# Mutating a nanobody against a Caudoviricetes putative repair and recombination protein

Target, a putative repair and recombination protein from Caudoviricetes (possibly a single domain): MDLKTIQDWWKEDSKIDEVLLDESSLKIPRLHQKYLTLYNEFTIGQKRKAQQLKKLRHSKYLYYSGKADPQIYVANPFPHRLLKTDVQEWIGVDDEVAAVEMELEYYNTTVAALDNILKQIHQMSFNIKNAIEWRKFTSGG

Starting nanobody, numbered sequentially like the target rather than by an antibody scheme: QVQLQESGGGLVQPGGSLRLSCAASGTTEELYLMGWYRQAPGKERELVASILSSDAAMYAESVEGRFTISRDNVKNTLYLQMNSLKPEDTAMYYCRDFERQSWGQGTQVTVSS

All structures and binding effects described here were computed, not measured.

## Round 1: L52R and S54T

Both mutations fell in the binder's CDR2, where L52 lay against target L38 and E41, and S54 hydrogen-bonded to E41. With the starting nanobody as the working design, the pair sharply lowered predicted affinity. The variant had no reliable placement on the target. Charge at a packing position or branching beside a hydrogen bond could each have been responsible.

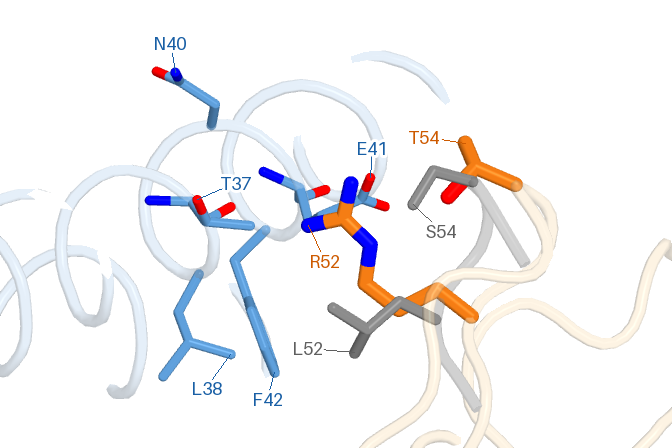
L52R and S54T overlaid on the earlier pose near target L38, E41 and F42, with old side chains gray, new ones orange and target residues blue. Only one of the repeated predictions is pictured each time, with dashes for its possible hydrogen bonds; the text counts only contacts that most of the models share.

## Round 2: F98Y

Binder F98, in CDR3, rested on target M1 and D2. F98Y was predicted to enhance affinity and became the working design. The tyrosine kept those contacts, reached target F42, Y106 and Y107, and hydrogen-bonded to T110 and the Y106 backbone. The hydroxyl probably anchored the ring among these aromatics, outweighing the packing lost between binder E99 and target K49.

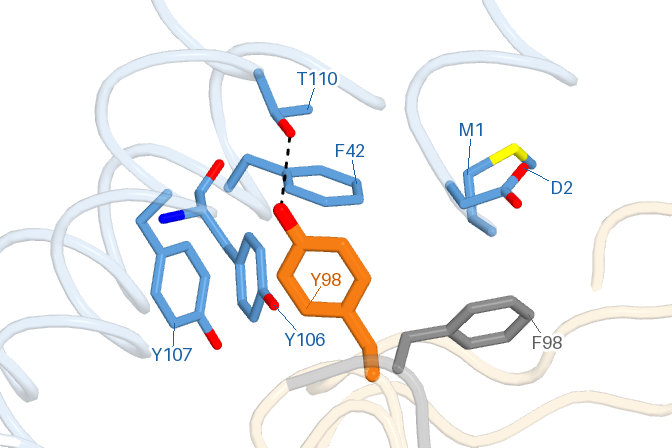
F98Y with target M1, D2, F42, Y106, Y107 and T110.

## Round 3: R96Y

Binder R96, in CDR3, packed against target D2 and formed a salt bridge with it. Predicted affinity for the R96Y variant dropped steeply. The tyrosine only grazed D2, suggesting that a neutral, rigid ring could not replace arginine's charge and reach.

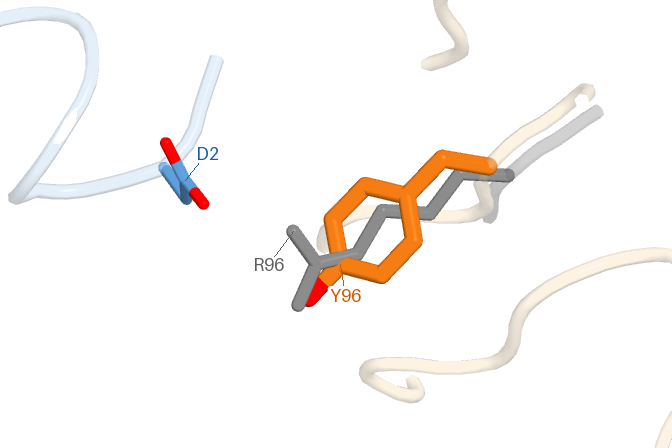
R96Y beside target D2.

## Round 4: R96K and E99K

Two lysines entered CDR3. Binder R96 had paired with target D2, while E99 formed salt bridges with target R48 and K49, hydrogen-bonded to Y107 and sat near the like-charged E103. Against the working design, predicted affinity was far lower. No dependable binding geometry emerged. R96K preserved charge and E99K reversed it, making the latter the likelier cause, though this round could not separate them.

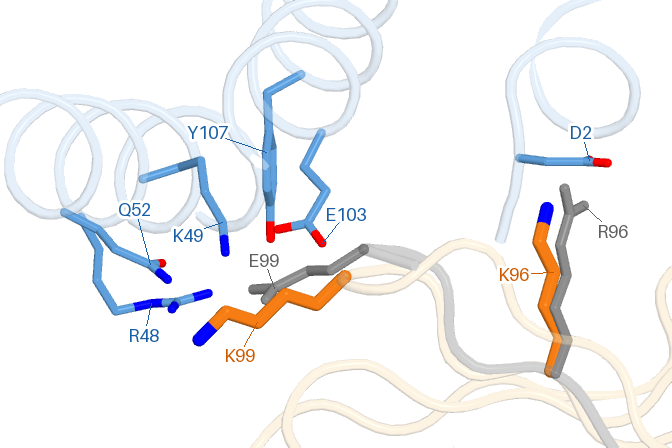
R96K and E99K overlaid on the earlier pose near target D2, R48, K49, E103 and Y107.

## Round 5: E99K

E99K was tested alone, replacing the binder glutamate that bridged to target R48 and K49. After this mutation, predicted affinity was much lower. The complex again lacked a trustworthy pose, so the charge reversal was sufficient without R96K. Repulsion from the two basic target residues probably outweighed any attraction to E103.

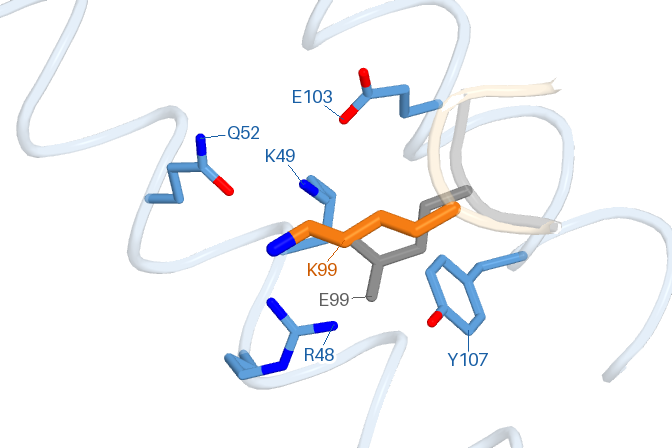
E99K overlaid on the earlier pose near target R48, K49, E103 and Y107.

## Round 6: Y32D and R100V

Binder Y32, in CDR1, leaned on target R48, and R100, in CDR3, only brushed target E103. The variant was predicted to engage the target far less strongly than the working design did. Its position on the target was uncertain. Aspartate could in principle pair with R48, but it gave up the ring's broad packing surface; the share due to R100V remained unknown.

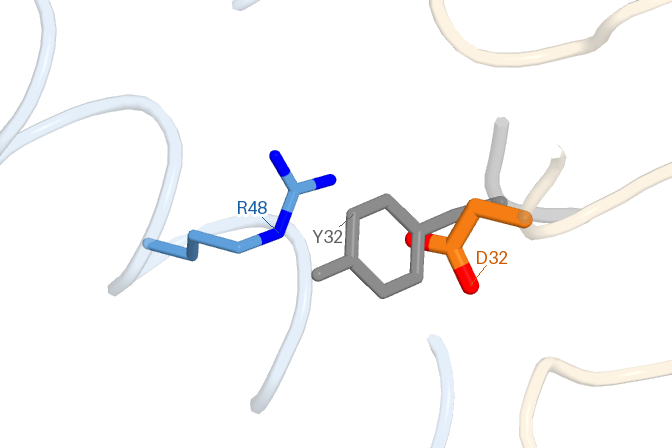
Y32D overlaid on the earlier pose beside target R48.

## Round 7: L52K

In the working design, binder L52 packed against target E41. From that baseline, L52K greatly lowered predicted affinity. No convincing pose was found, despite the apparent chance of a salt bridge. Together with round 1, this suggested that the site needed nonpolar packing along the target helix more than a countercharge.

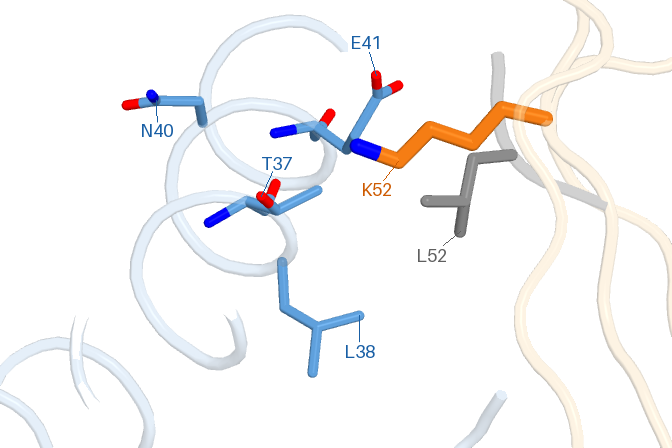
L52K overlaid on the earlier pose near target T37, L38, N40 and E41.

## Round 8: S50D

Binder S50, in CDR2, touched target M1. S50D was predicted to be roughly affinity-neutral and was not carried forward. The aspartate kept that contact and added a hydrogen bond to the M1 backbone. The cost of stripping water from a carboxylate may have offset the new bond.

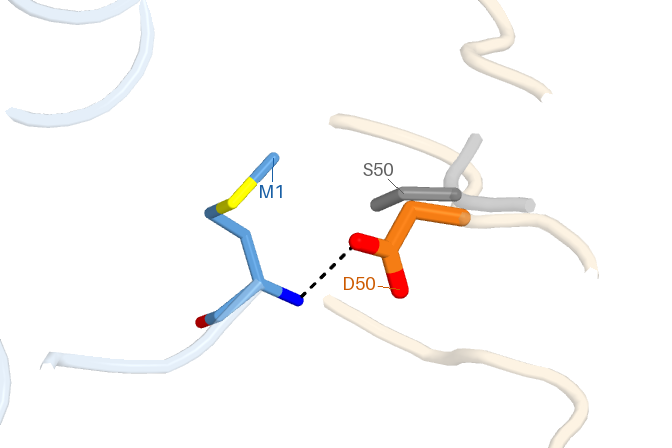
S50D beside target M1.

## Round 9: E29L and Y98R

Binder E29, in CDR1, hydrogen-bonded to target Q52. Y98 packed among target M1, D2, F42, Y106 and Y107 and hydrogen-bonded to Y106 and T110. Predicted affinity for the double mutant fell a long way. It could not be placed reliably. Leucine could not keep the Q52 bond, and arginine probably suited the largely nonpolar surroundings of position 98 poorly, but neither effect was isolated.

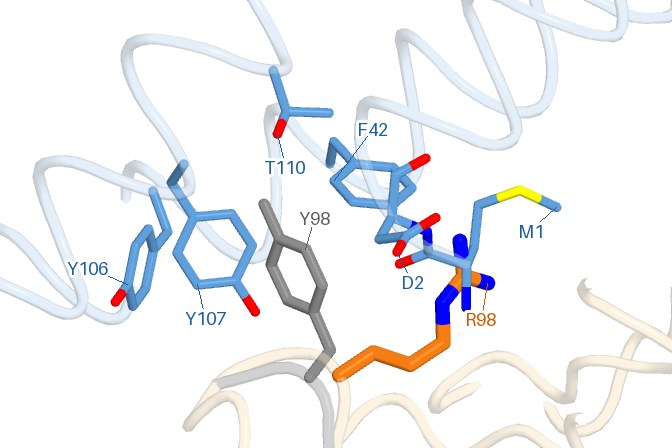
Y98R overlaid on the earlier pose near target M1, D2, F42, Y106, Y107 and T110.

## Round 10: L33P

Binder L33, in CDR1, sat against target F42 and Y107. Compared with the working design, L33P had far lower predicted affinity. No well-supported arrangement of the complex remained. Proline has less reach than leucine and no backbone NH, so it may have both weakened packing and distorted the loop.

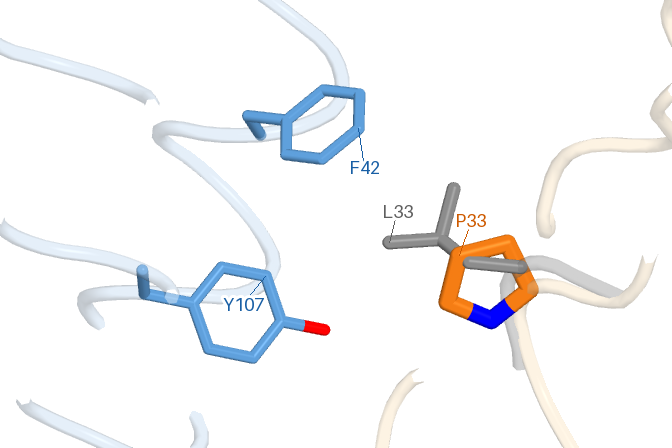
L33P overlaid on the earlier pose near target F42 and Y107.

## Round 11: S53T and Y59R

Both sites were in CDR2. Binder S53 hydrogen-bonded to target E41 through its side chain and backbone, while Y59 had no lasting target contact. After the two mutations, predicted affinity was far lower. The binding mode was left unresolved. Threonine's extra methyl might have crowded the turn, or Y59R might have acted indirectly; the contacts did not distinguish these possibilities.

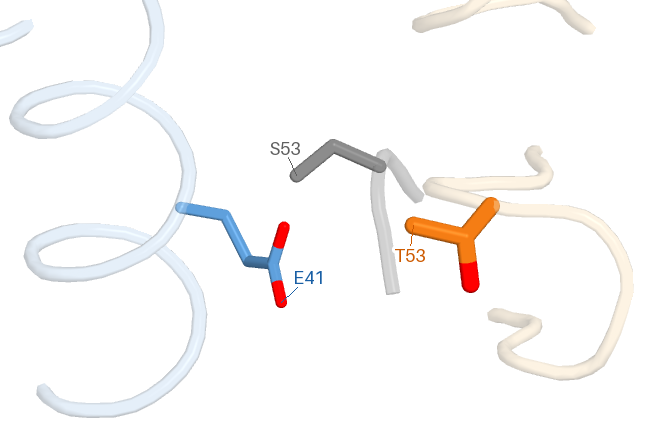
S53T overlaid on the earlier pose beside target E41.

## Round 12: Y32R and S50F

Binder Y32 lay on target R48, and S50 on target M1. The variant was predicted to bind much less strongly than the working design. It gave no credible pose. Arginine would have faced the like-charged R48, and phenylalanine may have been too bulky beside M1, so either could account for the loss.

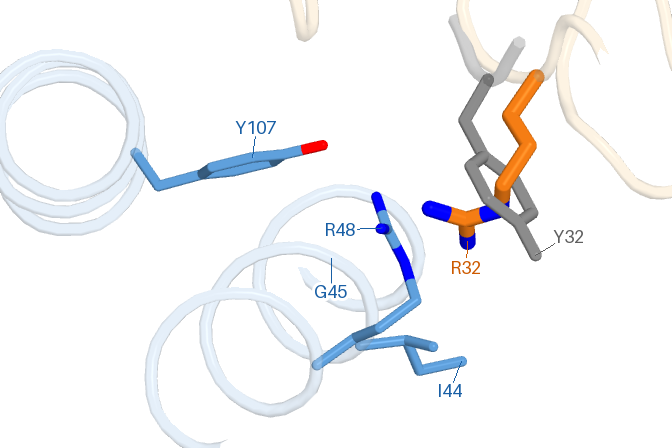
Y32R overlaid on the earlier pose near target I44, G45, R48 and Y107.

## Round 13: Y32F

Y32F removed only the hydroxyl from the binder ring that rested on target R48. Relative to the working design, it greatly lowered predicted affinity. The phenylalanine still met R48 and also touched target G45 and Y107. These contacts did not explain the loss, since the tyrosine had shown no hydrogen bond to the target in this design.

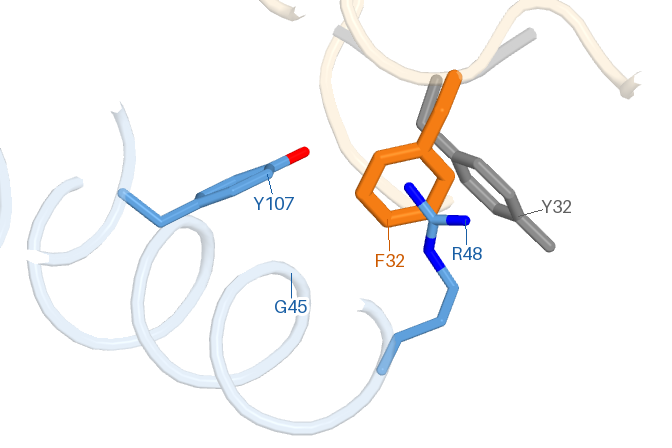
Y32F with target G45, R48 and Y107.

## Round 14: L52F

L52F put an aromatic ring in place of the binder leucine lying against target E41. The mutation was predicted to enhance affinity and joined F98Y in the working design. F52 covered target L38, E41 and F42, and the broader nonpolar contact was the likely benefit.

Neighbouring contacts shifted too. Binder Y32 gained a hydrogen bond to the target E41 backbone and binder A56 came against E41, while binder S53 lost its bonds to E41 and L33 left target Y107.

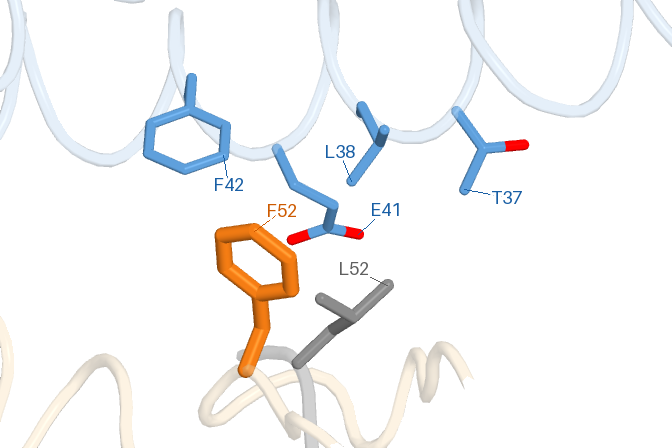
L52F with target T37, L38, E41 and F42.

## Round 15: Y32W and Y98F

Binder Y32 now packed against target G45, R48 and Y107 and hydrogen-bonded to the backbones of E41 and G45. Binder Y98 lay on target M1 and Y106, bonding to the M1 backbone. Predicted affinity for the double mutant went up, and it became the working design, reversing F98Y.

W32 spanned target E41, F42, G45, R48 and Y107, while F98 touched M1, D2 and Y107. Binder L33 moved from target F42 to M1, and framework Y37 picked up a hydrogen bond to the M1 backbone. The salt bridges from binder R96 to target D2 and from binder E99 to target K49 disappeared. The large indole plausibly filled the space left open by target G45, which has no side chain, but neither mutation could be credited alone.

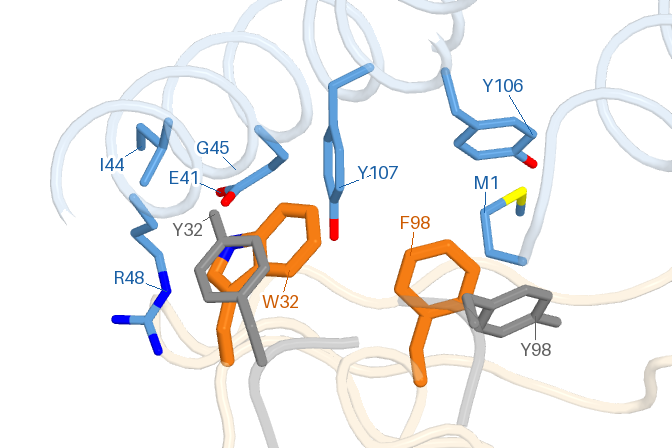
Y32W and Y98F with target M1, E41, G45, R48, Y106 and Y107.

## Round 16: M58F

Binder M58, in CDR2, nestled among target M1, W9, K34, T37 and L38. With M58F, predicted affinity was about the same, and methionine was retained. The ring touched the same residues, suggesting that this patch accepted either hydrophobic shape. Binder W32 gained a hydrogen bond to target E41, while binder L33, L47 and F98 lost contact with target M1, W9 and Y107, respectively.

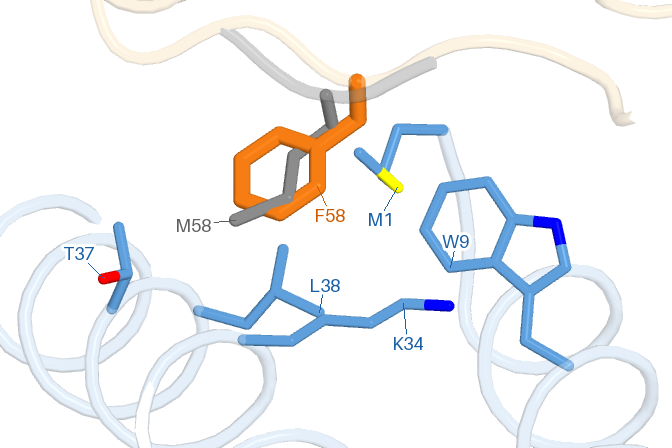
M58F with target M1, W9, K34, T37 and L38.

## The best design

The best design came from round 15 and differed from the start only by Y32W and L52F. Its predicted binding was far better than the starting nanobody's, although its modelled interface was only moderately certain.

Final sequence: QVQLQESGGGLVQPGGSLRLSCAASGTTEELWLMGWYRQAPGKERELVASIFSSDAAMYAESVEGRFTISRDNVKNTLYLQMNSLKPEDTAMYYCRDFERQSWGQGTQVTVSS

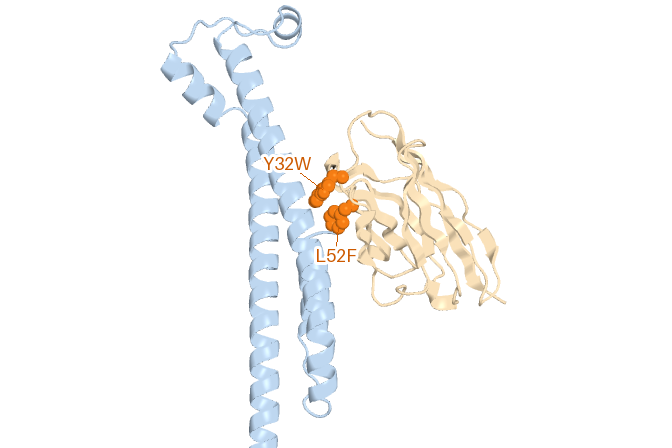
The whole final complex, with the target pale blue, the binder pale orange and the side chains changed by Y32W and L52F as orange spheres.

## What this target wants from a binder

The predictions favored broad aromatic packing along the target helix from L38 to R48. Binder position 52 did best with phenylalanine over target L38, E41 and F42. Position 32 carried tryptophan across target G45 and R48, though it was tested only alongside Y98F, and phenylalanine there fared poorly.

Around target M1, the predictions favored a mostly hydrophobic surround: leucine at binder 33, framework L47, methionine or phenylalanine at 58, and an aromatic ring at 98. Tyrosine at 98 helped in the starting context, whereas the best design had phenylalanine.

Polar contacts completed the modelled interface. Binder Y37 and S50 hydrogen-bonded to the target M1 backbone, binder S54 bonded to target E41, and binder E30 and E99 paired with target R48. The predictions favored keeping position 99 acidic, and preferred arginine to tyrosine at 96, although its salt bridge was absent from the final model.

The clearest changes to avoid in the predictions were lysine at binder 52 or 99 and proline at 33. Charged residues at 32, arginine at 52 or 98, phenylalanine at 50 and threonine at 53 or 54 appeared only in poorly performing pairs, so the case against each was weaker.